Reading a nanobody interface, one change at a time

The target, an aminoglycoside phosphotransferase domain-containing protein from Actinomycetes: MNLAELARVLELIGIAPQVLALGGHADYSWCVEQAADGSWEVYWLERGNKNSLVRLNTETDACHQLLGRLAYSQLLAGAIRPASAPTS

The starting nanobody: QVQLVETGGGLVQPGGSLRLSCTASGFTFEDYTMNWVRQAPGKGLEWLSGISILGLVTSYADSVKGRFTISRDNAKNTLYLQMNSLQPDDTAVYFCARSSIYRITYDLGELDYWGQGTQVTVSS

Folding the sequences together gives this model.
């Protein structure tokens, strides 16, 4: 999973693109970017502070990390619902 | 090579309508947030509207909200701006621009590639 795929999935599950900064950073946003040492950082930026910061080795792991936390948040909020019964 | 080409500008009377198109090439259009920006004669750049990569979320400057509608057709690599109720102060060169990161913003510094612009003139 790369940043473009992450952006599409987050839009589909109802995450506002106004609170995202994928490939950079912005205040009051979930950020995913590669640090100078090559590691990938995932965090919520607020007034210059990186909140809930996680460092990961790969773009894929960083994308999965943010997807997992935001998808879980959407499930708890009821914005994501159980799938319809599977077709046979 | 990234290219953005605006078309659909022209002369229109006050109260009229125009639809601008921006055809993209040289990149995966559907992976990028897209924007419309204008520059009136002798003025600075004004961000007008942005649209998310799937087109599910749109945003507008207060000056055009309710009159302009941004849309995109990812299958045709084309961005649109429907402009209604045009007034003389809407006279400007209109640009489409690509966002450098995945967000909707009015920060012009986050726009990395721009089209050549298309002239819209609203006069009697």

The site spans a target helix carrying Ala4, Ala7, Arg8, Glu11 and Leu12, and a stretch of loops and strands from Pro17 to Ser29. The binder's CDR1 and CDR2 loops meet the helix, while CDR3 lies mainly along the other stretch. Residues are numbered sequentially along each chain, not by an antibody scheme.

Every structure and binding verdict here comes from computation rather than experiment. Each step makes one change to the parent sequence, meaning the best design so far.

1. Q: What does E30D, which shortens an acidic side chain in CDR1, do? A: Predicted binding is essentially unchanged. Binder Glu30 only grazes target Arg8, whereas Asp30 makes a backbone hydrogen bond with it. The charge is conserved and the new bond brings no evident advantage, so Glu30 stays.

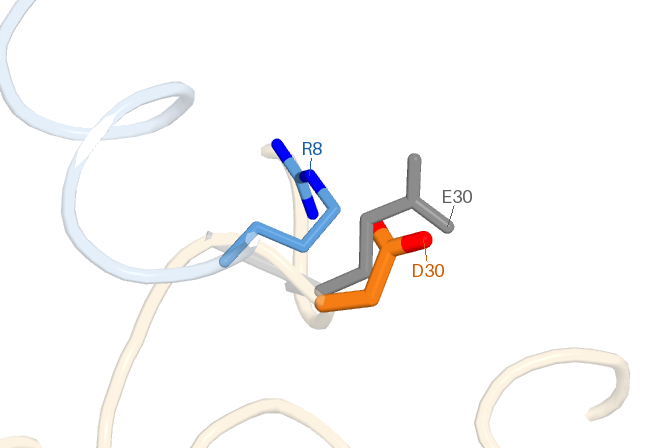
E30D beside target Arg8, with the old side chain gray, the new one orange and target residues blue. The close-ups each come from a single predicted structure, whose polar contacts are dashed; the text counts only contacts that most of the models share.

2. Q: How does I53E, placing a negative charge in CDR2, fare? A: Predicted affinity is much lower. Binder Ile53 rests against target Ala7 and Arg8 and hydrogen-bonds through its backbone to target Glu11. The variant cannot be placed reliably, but a carboxylate may be unwelcome in a nonpolar contact so near the acidic Glu11. Ile53 stays.

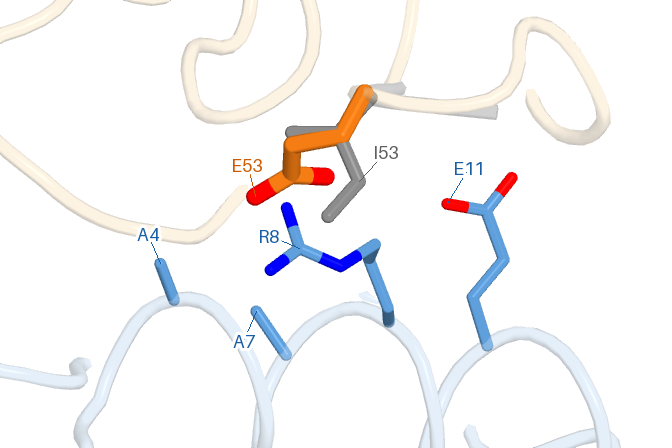
I53E laid onto the parent's pose, with target Ala4, Ala7, Arg8 and Glu11.

3. Q: Does L56I, which moves a side-chain branch in CDR2, matter? A: It is predicted to be about neutral. Either residue contacts target Glu11 and offers it a backbone hydrogen bond, which need not depend on where the side chain branches. The parent sequence keeps Leu56.

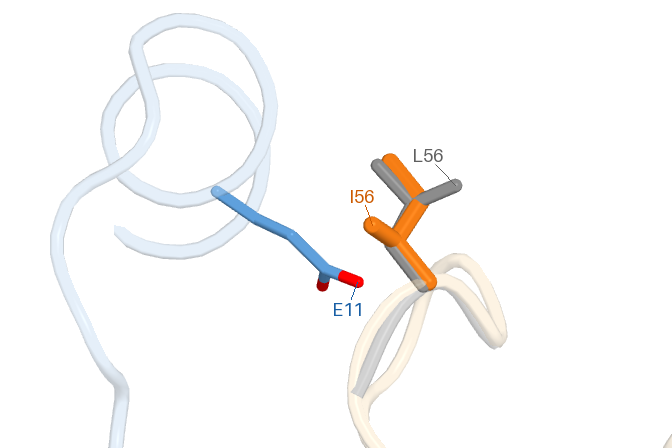
L56I next to target Glu11.

4. Q: What follows from I53M, which keeps this position nonpolar? A: The variant is expected to be a weaker binder and is set aside. Its pose is too uncertain to interpret. Flexible, unbranched methionine may fit against target Ala7 and Arg8 less well than isoleucine, suggesting that hydrophobicity alone is insufficient.

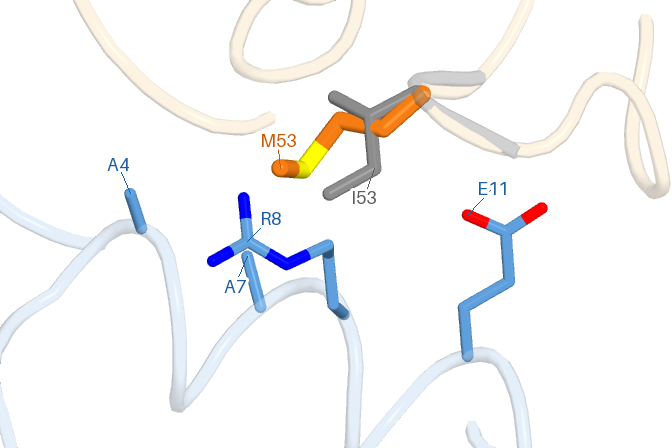
I53M with target Ala4, Ala7, Arg8 and Glu11.

5. Q: What happens when T33I removes a hydroxyl from CDR1? A: Predicted binding is improved, and T33I joins the parent sequence. Binder Thr33 has no consistent target contact, while Ile33 just reaches target Pro17. Binder Ile104 also gains a backbone-to-backbone hydrogen bond with that proline, so the larger nonpolar residue may act indirectly, helping to seat CDR3.

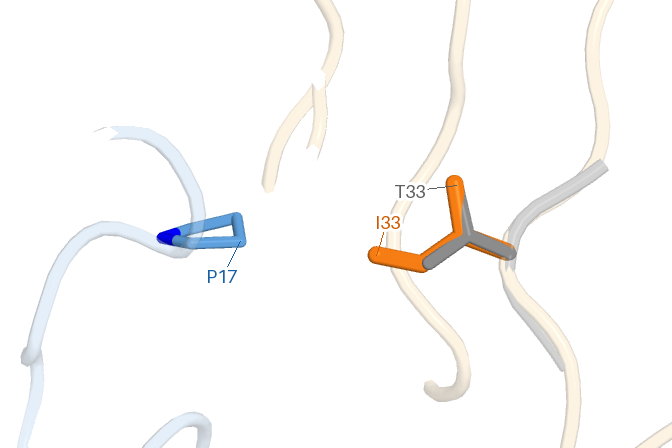
T33I near target Pro17.

6. Q: How does the design respond to L54G, which removes a CDR2 side chain? A: With a large predicted loss, so Leu54 stays. The leucine lies across target Arg8, Glu11 and Leu12. Glycine keeps only the backbone hydrogen bond to Glu11, and binder Ile53 loses its own. Lost packing and a looser loop probably both contribute.

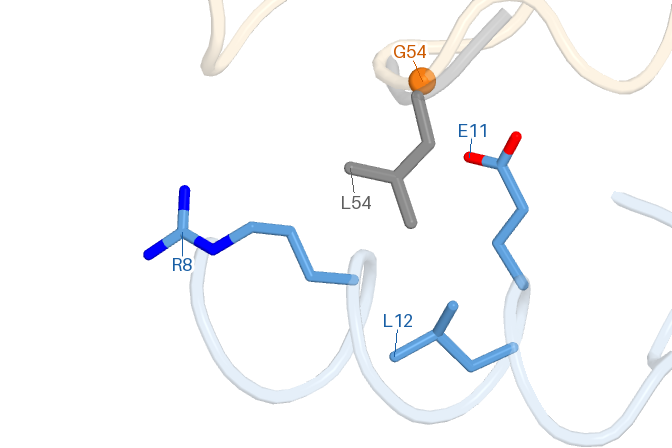
L54G opposite target Arg8, Glu11 and Leu12.

7. Q: What comes of I101K, which adds a positive charge to CDR3? A: It is predicted to be strongly deleterious and is dropped. Binder Ile101 sits against target Ala21 and Gly23, and the lysine variant yields no dependable pose. These small, uncharged target residues plausibly offer little compensation for drawing a charge out of water.

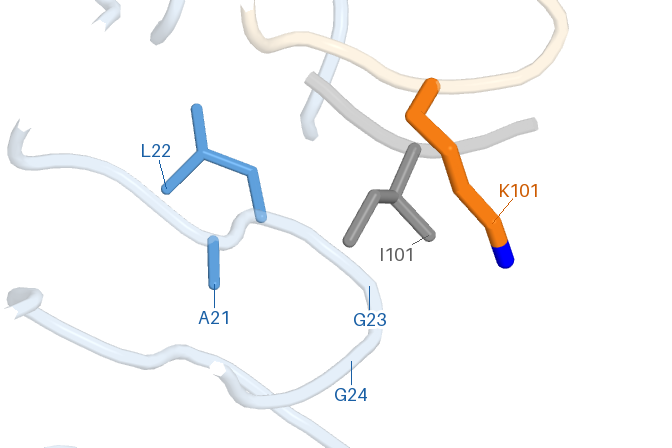
I101K with target Ala21, Leu22, Gly23 and Gly24.

8. Q: What is the effect of S52T, an extra methyl group in CDR2? A: Predicted affinity is about the same, and Ser52 stays. Threonine preserves the hydrogen bond to target Glu11 and adds packing against target Glu11 and Pro17. However, binder Ile104 loses its backbone bond to target Pro17 and its contact with target Gln18. The gains and losses may cancel.

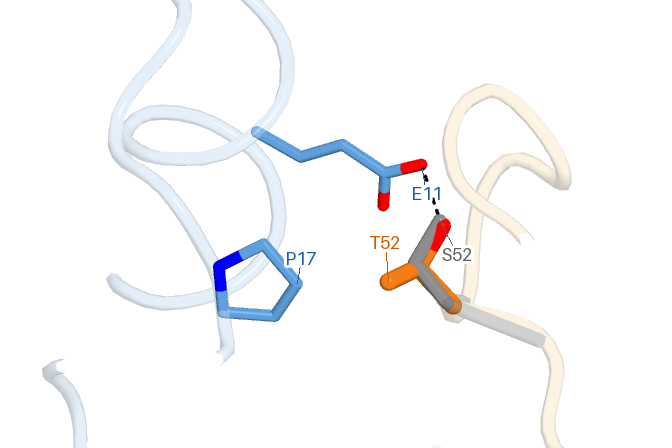
S52T with target Glu11 and Pro17.

9. Q: Where does Y106P, exchanging a CDR3 aromatic residue for proline, lead? A: To a predicted gain, which is carried forward. Neither residue has a persistent target contact, so contacts do not explain the result. Proline restricts the backbone and might favor the loop's bound shape, but that is conjecture.

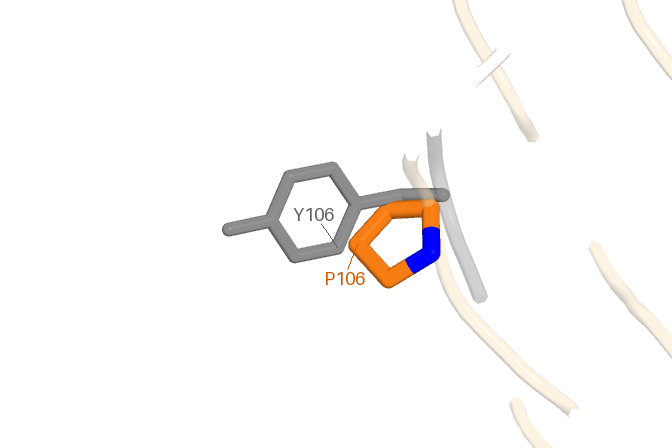
Y106P, with no target residue close enough to be drawn.

10. Q: How does I53L, swapping isoleucine for its isomer, compare? A: Predicted binding is practically unchanged, and Ile53 remains. Leucine gives up contact with target Ala7 but retains the packing against target Arg8 and the backbone bond to target Glu11. Set beside methionine, this suggests that the position prefers a branched hydrocarbon.

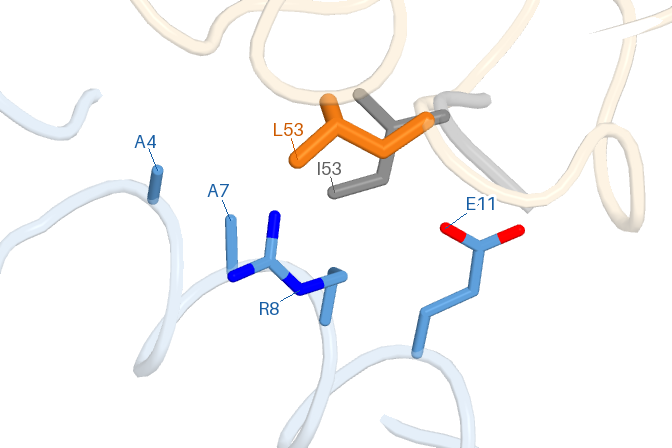
I53L facing target Ala4, Ala7, Arg8 and Glu11.

11. Q: What does L54G do now that the parent sequence carries Pro106? A: Predicted binding is again sharply reduced, and Leu54 is retained. Packing against target Arg8, Glu11 and Leu12 disappears. Binder Gly54 keeps its backbone bond to target Glu11, but binder Ile53 and Gly55 lose theirs, and binder Ile101 leaves target Ala21. The leucine appears to steady contacts beyond its own.

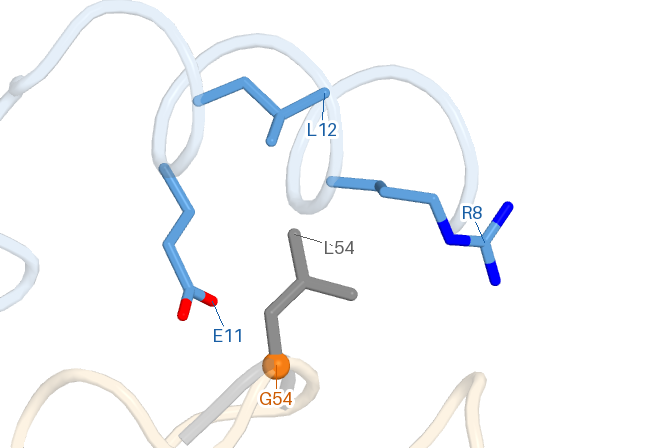
L54G with target Arg8, Glu11 and Leu12.

12. Q: How does E110F, trading a CDR3 acid for an aromatic ring, turn out? A: Predicted affinity is higher, and the parent sequence takes Phe110. Glutamate brushes target Ala26, while phenylalanine lightly touches both His25 and Ala26. Binder Arg103 gains a hydrogen bond to the backbone of target Leu20 and loses contact with target Ala21. The benefit may owe more to this rearrangement, or to removing a charge, than to the ring's faint contacts.

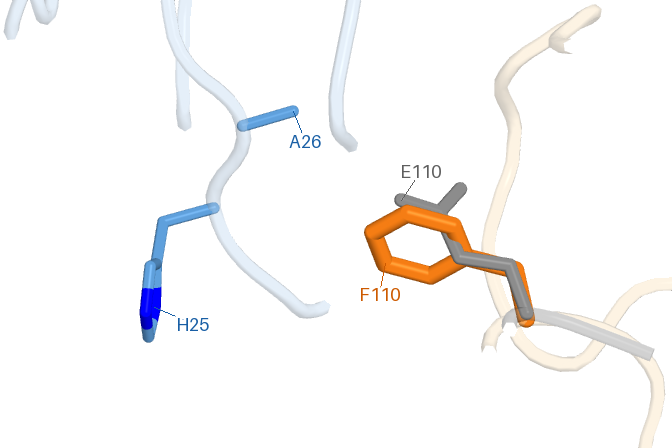
E110F near target His25 and Ala26.

13. Q: What if L54E puts an acid near target Arg8? A: The variant is expected to be a far weaker binder and is not kept. No trustworthy pose emerges. Although a salt bridge is imaginable, binder Leu54 also covers target Glu11 and Leu12, where glutamate would probably meet repulsion and pack poorly.

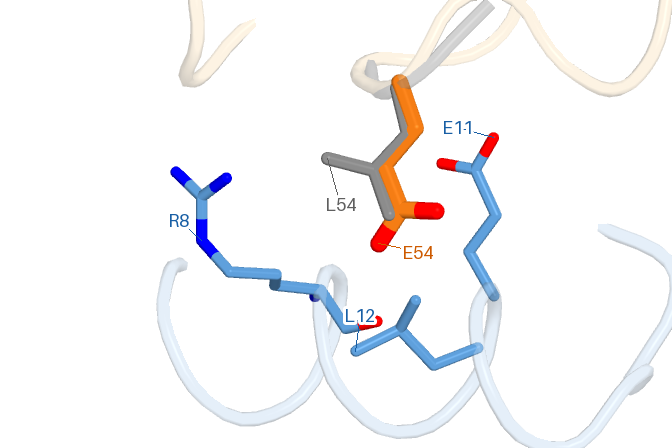
L54E laid onto the parent's pose, with target Arg8, Glu11 and Leu12.

14. Q: What results from S52Y, which moves the hydroxyl onto a large ring? A: A large predicted loss, so Ser52 remains. Tyrosine touches target Ala7, Glu11 and Pro17 but forfeits serine's hydrogen bond to Glu11. Binder Val57 gains a backbone bond to target Glu11 and binder Ile101 reaches target Gly24, while binder Ile104 loses its bond to target Pro17 and contact with target Gln18. S52T shares those Ile104 losses without evident cost, so the likelier causes are bulk and the missing hydrogen bond at position 52.

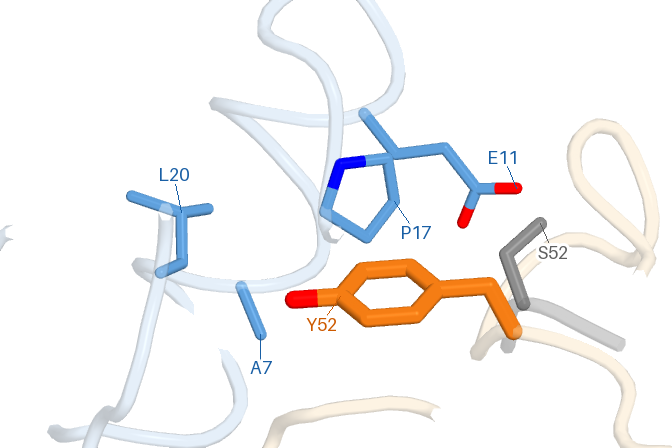
S52Y among target Ala7, Glu11, Pro17 and Leu20.

15. Q: How does I53N, polar but uncharged, perform? A: Predicted affinity is far lower, and Ile53 stays. Asparagine keeps the backbone bond to target Glu11 but no longer packs against target Ala7 or Arg8. Since leucine manages without Ala7, nonpolar contact with Arg8 seems the more important part.

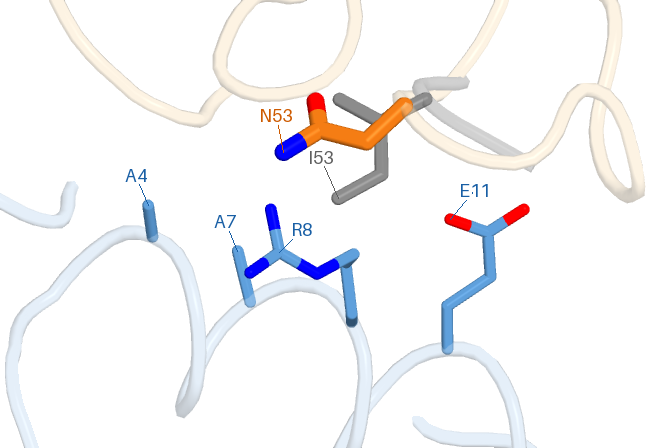
I53N beside target Ala4, Ala7, Arg8 and Glu11.

16. Q: What does R103W, replacing a CDR3 charge with an indole ring, bring? A: It is predicted to be highly deleterious, and Arg103 is kept. The arginine hydrogen-bonds to target Ser29 and the backbone of target Gln18 and Leu20, while lying against target Leu20 and Ala26. The variant's placement is unresolved, but rigid tryptophan probably cannot reproduce that network.

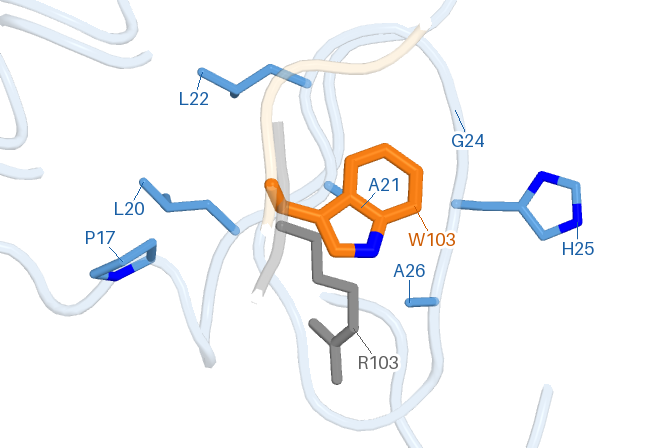
R103W with target residues including Pro17, Leu20, Ala21 and Ala26.

The best design combines T33I, Y106P and E110F. It has a confidently modelled interface and is expected to be a much stronger binder than the start.

Its sequence: QVQLVETGGGLVQPGGSLRLSCTASGFTFEDYIMNWVRQAPGKGLEWLSGISILGLVTSYADSVKGRFTISRDNAKNTLYLQMNSLQPDDTAVYFCARSSIYRITPDLGFLDYWGQGTQVTVSS

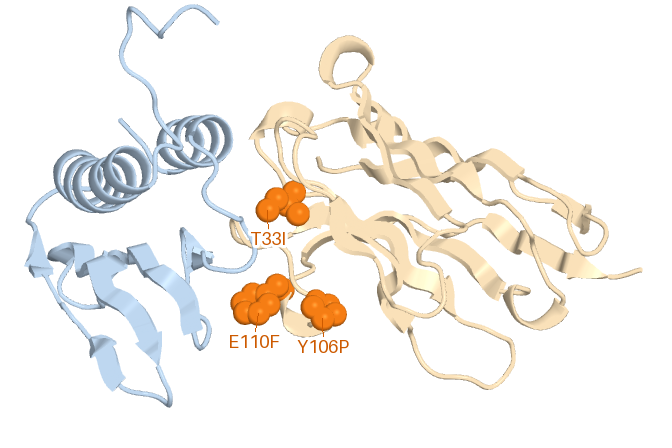
The final complex, with the target pale blue, the binder pale orange and the side chains from T33I, Y106P and E110F as orange spheres.

At the target helix, the predictions favor branched nonpolar binder residues: isoleucine or leucine at 53, and leucine at 54. Target Glu11 takes hydrogen bonds from the binder backbone at 53 to 56 and from a small hydroxyl residue, serine or threonine, at 52. Position 56 accepts leucine or isoleucine. Binder Asp31, never varied, forms a salt bridge with target Arg8.

Along the target's loops and strands, the predictions favor nonpolar Ile101 and hydrogen-bonding Arg103 in the binder. Binder Tyr102 and Ile104, also unvaried, pair their backbones with target Leu22 and Pro17 respectively. At the margins, binder Ile33, Pro106 and Phe110 are preferred despite little or no direct contact.

To preserve predicted affinity, avoid polar residues or methionine at binder position 53, glycine or an acid at 54, lysine at 101, and bulky aromatic rings at 52 or 103.